Interviewer: The target is a DUF1439 domain-containing protein from Burkholderiales, or possibly one domain of it: MRFSPELTIDLSQEEIQAQLAPRFPAQKCLLQALCFELRDPQVRLDEGADRIGFSAQFVATLGKRRMPGVVTFTGKPRYVQDAGSFYLDDVQVSEFQMTGNAPDFDEVVRVRGPKVMEALLRNVPLYTLRGNSTHGQLAKLALRSVQVVDGRLRITFLNPLGWFG

The starting design is a 77-residue minibinder: DEIEEEILELLRRLKKASSDKGLAYDLIPLVAKMLKALNQIDEMEKNGGDEEEIRSKKEFLKELIPFLEDFVKVMES

Folding the sequences together gives this model.
């Protein structure tokens, strides 16, 4: 019986959605002061490229001011092994709409927010594997890459049985 | 240096506007944190930190400046 040196797992859009749901609402902050809280993410993998898409509600927060809206963005998934973290490269915001009632300040966020959010998403991991258990440490070491293939998220691992062959 | 001067000018404009309260008062702590972040980047340069990481962090601060300038313009109008 023959074992491949690598194993792959393909996750559907629905499976990724289910894994992400407990992580939301989630807040990502710049300089611990300009924050975007994201809620109700919808994952999309049916684009024809190695990209994952997200649509979500957000609240931009600056001091006590809250500026709600909706956003759609895409990026190329990348795994960073030594951190155990998943990032998005080449982040692109395609929809960005304010839903609040403060037209002057909401307009600033509407105009400038897409670029700031792209910078935020580029610099902060989307997901980090837990590294404080024995199994979490082994998963971080075995996981090699992530990509989107045929509308599914493909995760590649080293095959432990191949290590002994 | 140019980034520091832009941040200090934002702080000056915010202090001038802060008598009216509201967003000006909320923005001053953010701008102060931008100065702290710039000082941390300067320390990374002195200690031989990664040039690409330093450049990326500076570009990030540069992207925040026009965002905050537009808020300041709203407060000044």
């Amino acid at each position: 019986m023959r074992f491949s040196p690598e194993l792959t797992i393909d996750l559907s859009q629905e499976e990724i959605q289910a894994q992400l749901a407990p992580r939301f609402p989630a807040q990502k902050c710049l300089l611990q002061a300009l924050c975007f809280e994201l809620r109700d993410p919808q994952v999309r993998l049916d684009e024809g490229a190695d990209r994952i898409g997200f649509s979500a509600q957000f609240v931009a927060t600056l001091g006590k001011r809250r500026m709600p809206g909706v956003v759609t963005f895409t990026g190329k998934p990348r795994y960073v092994q030594d951190a155990g973290s998943f990032y998005l490269d080449d982040v692109q915001v395609s929809e960005f709409q304010m839903t609040g009632n403060a037209p002057d300040f909401d307009e600033v966020v509407r105009v400038r927010g897409p670029k700031v959010m792209e910078a935020l998403l580029r610099n902060v991991p989307l997901y980090t594997l837990r590294g404080n258990s024995t199994h979490g440490q082994l998963a971080k070491l075995a996981l090699r890459s992530v990509q989107v293939v045929d509308g599914r998220l493909r995760i590649t691992f080293l095959n432990p049985l191949g290590w002994f062959g | 240096d140019e980034i520091e001067e832009e941040i200090l000018e934002l702080l000056r404009r915010l202090k001038k506007a802060s008598s009216d309260k509201g967003l000006a008062y909320d923005l001053i702590p953010l701008v102060a944190k931008m100065l702290k972040a710039l000082n941390q980047i300067d320390e990374m340069e002195k200690n031989g930190g990664d040039e690409e990481e330093i450049r990326s962090k500076k570009e990030f601060l540069k992207e925040l400046i026009p965002f905050l300038e537009d808020f300041v313009k709203v407060m000044e109008s």

Where does it sit?

Designer: Its second and third helices lie against a hydrophobic surface of helix, strand and loop, edged by arginines. Every structure and change in binding here is a prediction rather than a measurement.

Interviewer: What happens with tryptophan in place of the binder's Pro66 and aspartate in place of Phe67?

Designer: On the third helix, Pro66 grazes target Arg112, while Phe67 rests against target Leu34, Val109, Arg112 and Val116. The variant is predicted to bind more weakly, with no reliable placement. Burying a charge may be responsible, though the changes aren't separated.

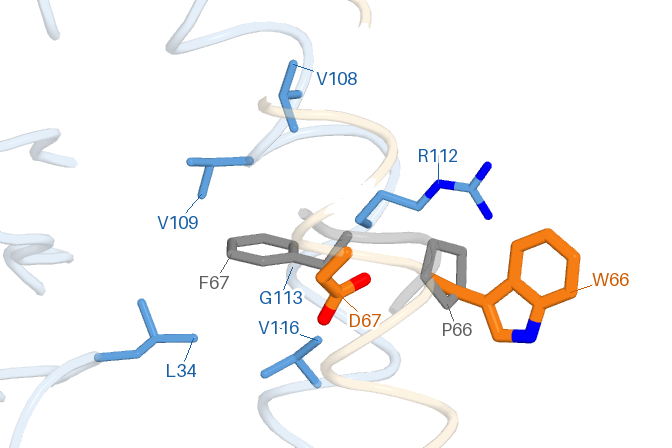
Tryptophan in place of Pro66 and aspartate in place of Phe67, overlaid on the earlier pose, with old side chains gray, new ones orange and target residues, including Arg112 and Val116, blue. These views use one predicted model apiece and draw its polar contacts as dashes; the description keeps to bonds found in a majority of the models.

Interviewer: And tryptophan in place of Phe60, with glutamine in place of Pro66?

Designer: Phe60 touches target Leu30 and Ala119, and Pro66 grazes Arg112. The prediction is about level, so the baseline stays. Tryptophan also reaches target Leu120 and glutamine hydrogen-bonds to Arg112, without evident benefit.

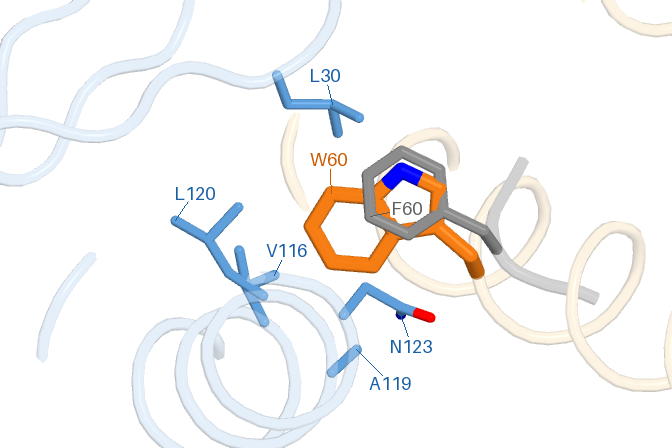
Tryptophan in place of Phe60, beside target Leu30, Ala119 and Leu120.

Interviewer: Glycine in place of Ser56?

Designer: This third-helix serine only brushes target Asn123. The variant performs about the same in silico and isn't kept. Glycine's contact is equally faint.

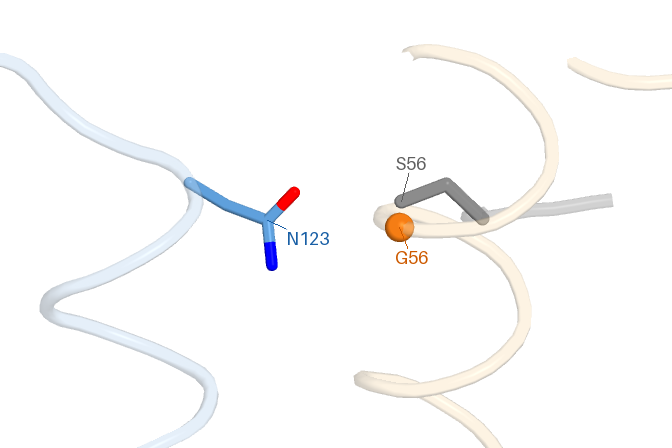
Glycine in place of Ser56, near target Asn123.

Interviewer: What about alanine in place of Lys33 and tryptophan in place of Glu52?

Designer: Lys33, on the second helix, touches target Leu31; Glu52, on the third, has no steady partner. The pair comes out ahead in the prediction and becomes the baseline. Alanine retains Leu31, while tryptophan reaches target Arg78 and Tyr87. That added surface may help, but neither change is tested alone.

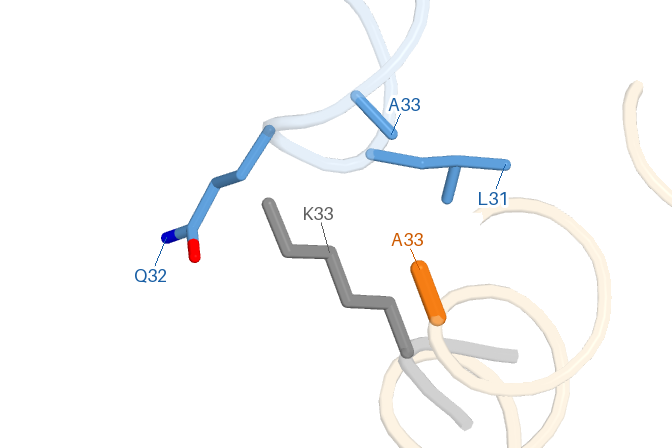
Alanine in place of Lys33, beside target Leu31, Gln32 and Ala33.

Interviewer: Lysine in place of Leu27, with aspartate in place of Glu59?

Designer: Leu27 lies against target Leu62, and Glu59 forms a salt bridge with target Arg122. This variant underperforms badly in silico and has no dependable pose. Lysine may bring charge into a greasy contact, and the shorter aspartate may struggle to reach the arginine.

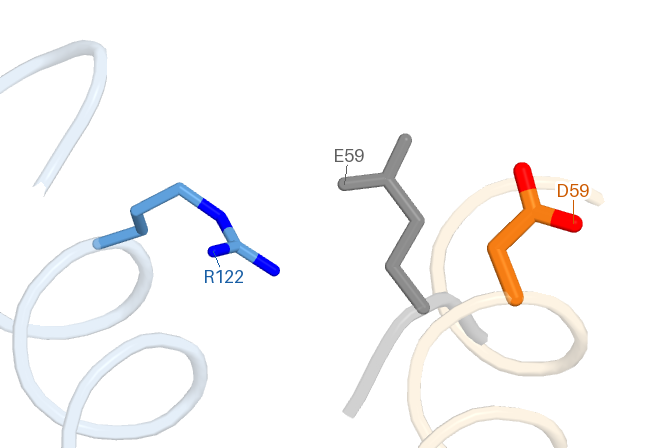
Aspartate in place of Glu59, with target Arg122.

Interviewer: Methionine in place of Phe71?

Designer: That third-helix ring meets target Phe105, Val108 and Val109. The variant is predicted to bind far more tightly and is carried forward. Methionine keeps Phe105 and Val108. Its flexible chain may fit better than a rigid ring, although the contacts alone don't explain such a gain.

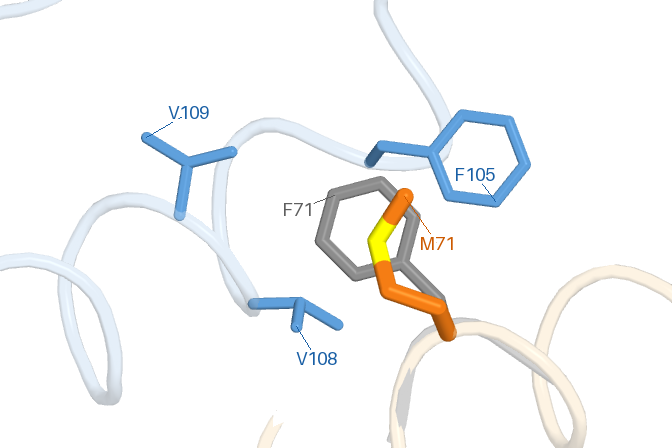
Methionine in place of Phe71, beside target Phe105, Val108 and Val109.

Interviewer: Valine in place of Leu27, and glutamine in place of Asp70?

Designer: Leu27 touches target Leu62; Asp70 touches target Val108 and pairs with Arg112. The variant comes out far behind in the prediction, its placement uncertain. Valine is shorter and less suited to helices, and neutral glutamine cannot form a salt bridge. Either could matter.

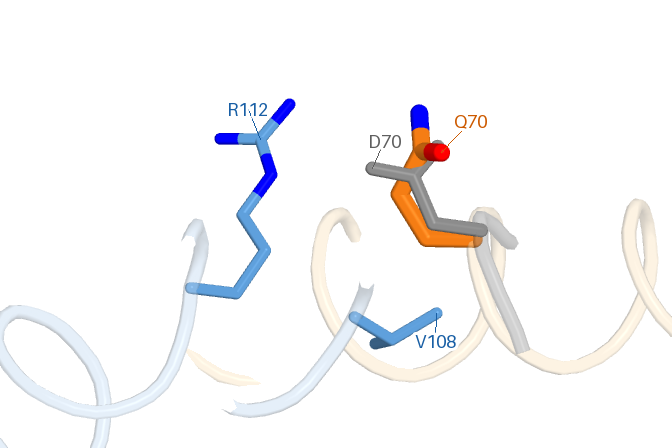
Glutamine in place of Asp70, with target Val108 and Arg112.

Interviewer: On the second helix, proline in place of Leu23 and alanine in place of Leu30?

Designer: Leu23 covers target Arg65 and Phe105, and binder Leu30 meets target Leu31 and Ala33. The pair underperforms in silico. Proline just skims Arg65, while alanine contacts target Leu62. Lost hydrophobic surface is a plausible cause, as is proline disturbing the helix.

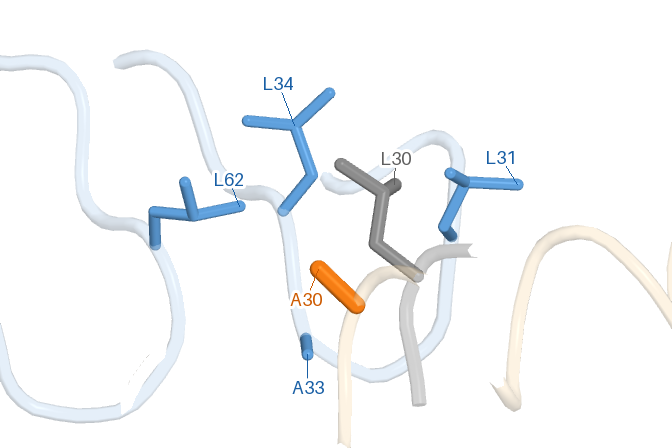
Alanine in place of binder Leu30, near target Leu31, Ala33 and Leu62.

Interviewer: And asparagine alone in place of binder Leu30?

Designer: The leucine again starts against target Leu31 and Ala33. This variant is predicted to bind more weakly. Asparagine keeps both and hydrogen-bonds to that alanine's backbone, but binder Asp26 loses its salt bridge to target Arg65. The new bond probably doesn't repay stripping water from a polar group.

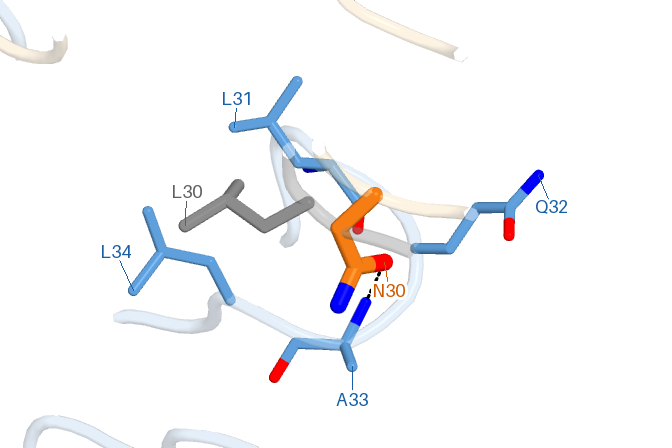
Asparagine in place of binder Leu30, beside target Leu31 and Ala33.

Interviewer: What does glycine in place of Ser56 do on the current baseline?

Designer: Here Ser56 hydrogen-bonds to target Asn123. The variant comes out far ahead in the prediction and is kept. Glycine hardly touches Asn123, while second-helix contacts rearrange around target Leu31 and Leu62. That doesn't readily explain the gain, but the same change is neutral in the starting design, so context seems to matter.

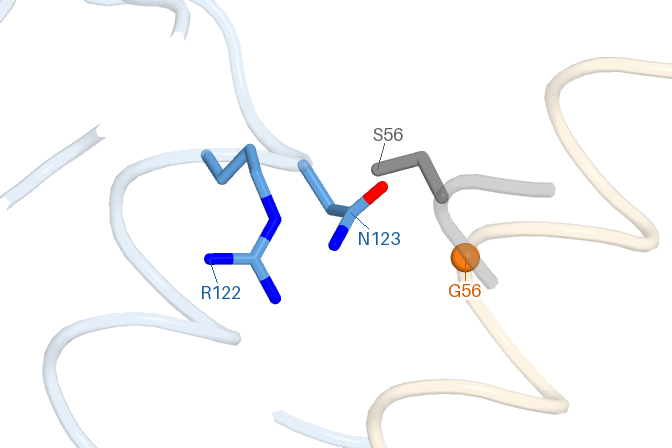
Glycine in place of Ser56, near target Arg122 and Asn123.

Interviewer: How about tyrosine in place of Asp20, asparagine in place of Lys57, alanine in place of Glu63 and aspartate in place of Pro66?

Designer: Asp20, in a loop, and Lys57 lack steady contacts. Glu63 touches target Lys115 and Val116, and Pro66 grazes target Arg112. The variant outperforms the baseline in silico and replaces it. Tyrosine lies against target Ala102, Asp104 and Phe105, hydrogen-bonding to Asp104. Asparagine hydrogen-bonds to target Asn123, alanine keeps the glutamate's partners, and aspartate rests against Arg112. A broader interface may explain it, though no single change can take credit.

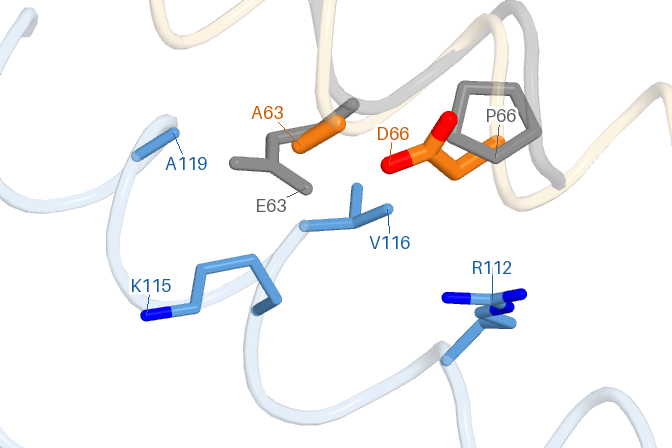
Alanine in place of Glu63 and aspartate in place of Pro66, near target Arg112, Lys115 and Val116.

Interviewer: Proline in place of Gly56?

Designer: Gly56 now makes a backbone hydrogen bond with target Asn123. The variant comes out behind in the prediction. That bond disappears, the binder shifts, and its Leu30 and Met34 leave target Leu31. Proline probably strains the helix.

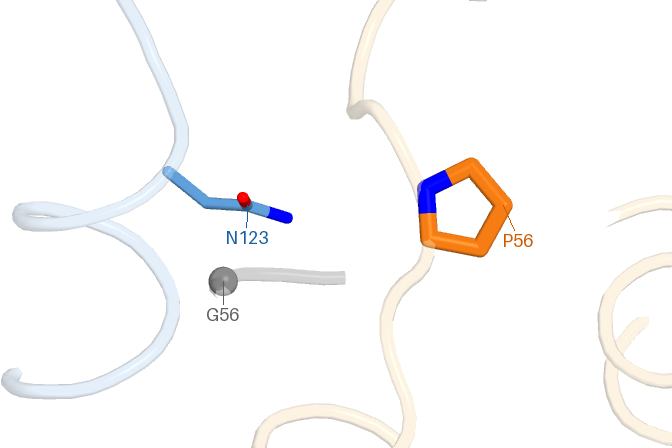
Proline in place of Gly56, near target Asn123, with the old binder overlaid on the new pose.

Interviewer: Tyrosine in place of Asp66?

Designer: Asp66 rests against target Arg112. Predicted binding is essentially unchanged, so aspartate stays. Tyrosine makes the same contact, suggesting that charge isn't essential here.

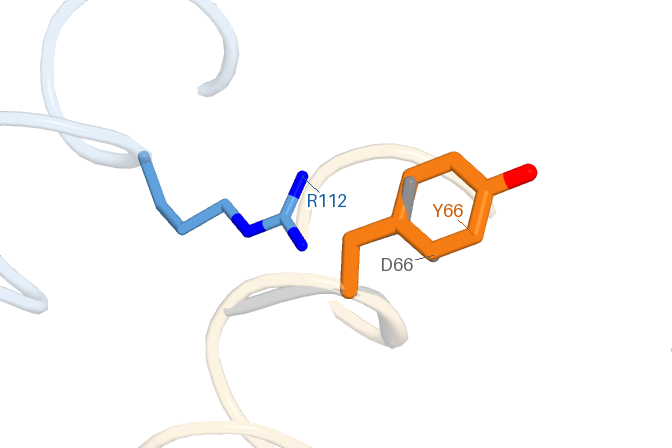
Tyrosine in place of Asp66, beside target Arg112.

Interviewer: Phenylalanine in place of Met34?

Designer: Met34, on the second helix, touches target Leu31. The variant is predicted to bind more weakly. The ring keeps that contact, but Tyr20 loses target Ala102 and Trp52 loses its backbone hydrogen bond with target Arg122. The bulkier side chain may subtly alter how the binder sits.

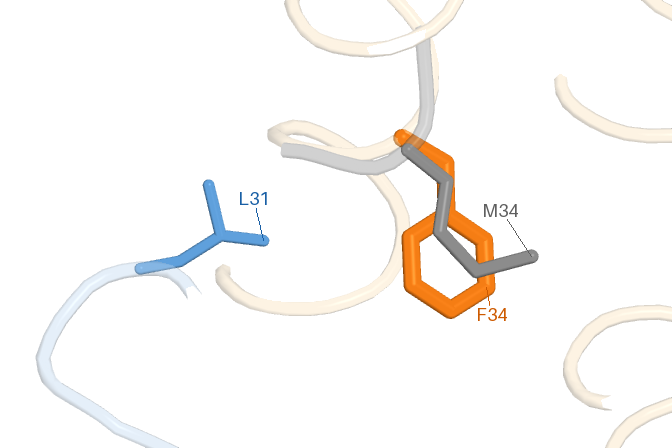
Phenylalanine in place of Met34, beside target Leu31.

Interviewer: Tyrosine in place of Trp52?

Designer: Trp52 contacts target Arg78, Tyr87, Asp89 and Arg122, hydrogen-bonding with the latter two. The variant ties in silico, and tryptophan stays. Tyrosine loses Tyr87 but preserves the rest, so either polar aromatic seems adequate.

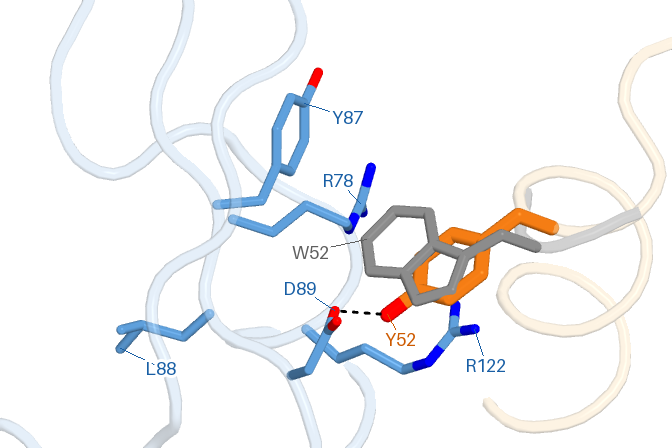
Tyrosine in place of Trp52, among target Arg78, Tyr87, Asp89 and Arg122.

Interviewer: Which design is best overall?

Designer: The one carrying Tyr20, Ala33, Trp52, Gly56, Asn57, Ala63, Asp66 and Met71. It has a confidently modelled interface and is predicted to bind far more tightly than the start: DEIEEEILELLRRLKKASSYKGLAYDLIPLVAAMLKALNQIDEMEKNGGDEWEIRGNKEFLKALIDFLEDMVKVMES

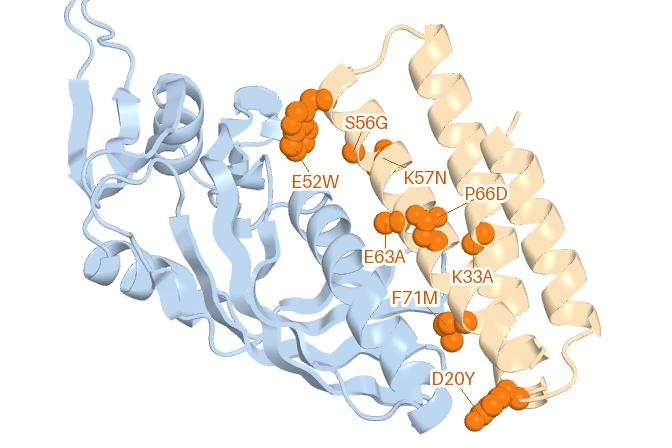
The final complex, with the target pale blue, the binder pale orange and changed side chains as orange spheres.

Interviewer: So what does this target want from a binder?

Designer: The predictions favor a hydrophobic center. Binder Leu23, Leu27, Leu30 and Met34 cover target Phe105, Leu62 and Leu31, while Phe60, Phe67 and Met71 follow the helical stretch from target Phe105 to Leu120. Around them, acidic Asp26, Glu59 and Asp70 pair with target Arg65, Arg122 and Arg112 respectively, and hydrogen-bonding aromatics at binder positions 20 and 52 extend the interface.

The clearest predicted gains are methionine at binder position 71 and, in a suitable background, glycine at 56, whereas position 66 is tolerant. The predictions disfavor asparagine at 30, phenylalanine at 34 and proline at 56. Less certainly, because those changes come in pairs, they also argue against charging or shrinking the central leucines, putting an acid at 67, or disturbing the salt bridges.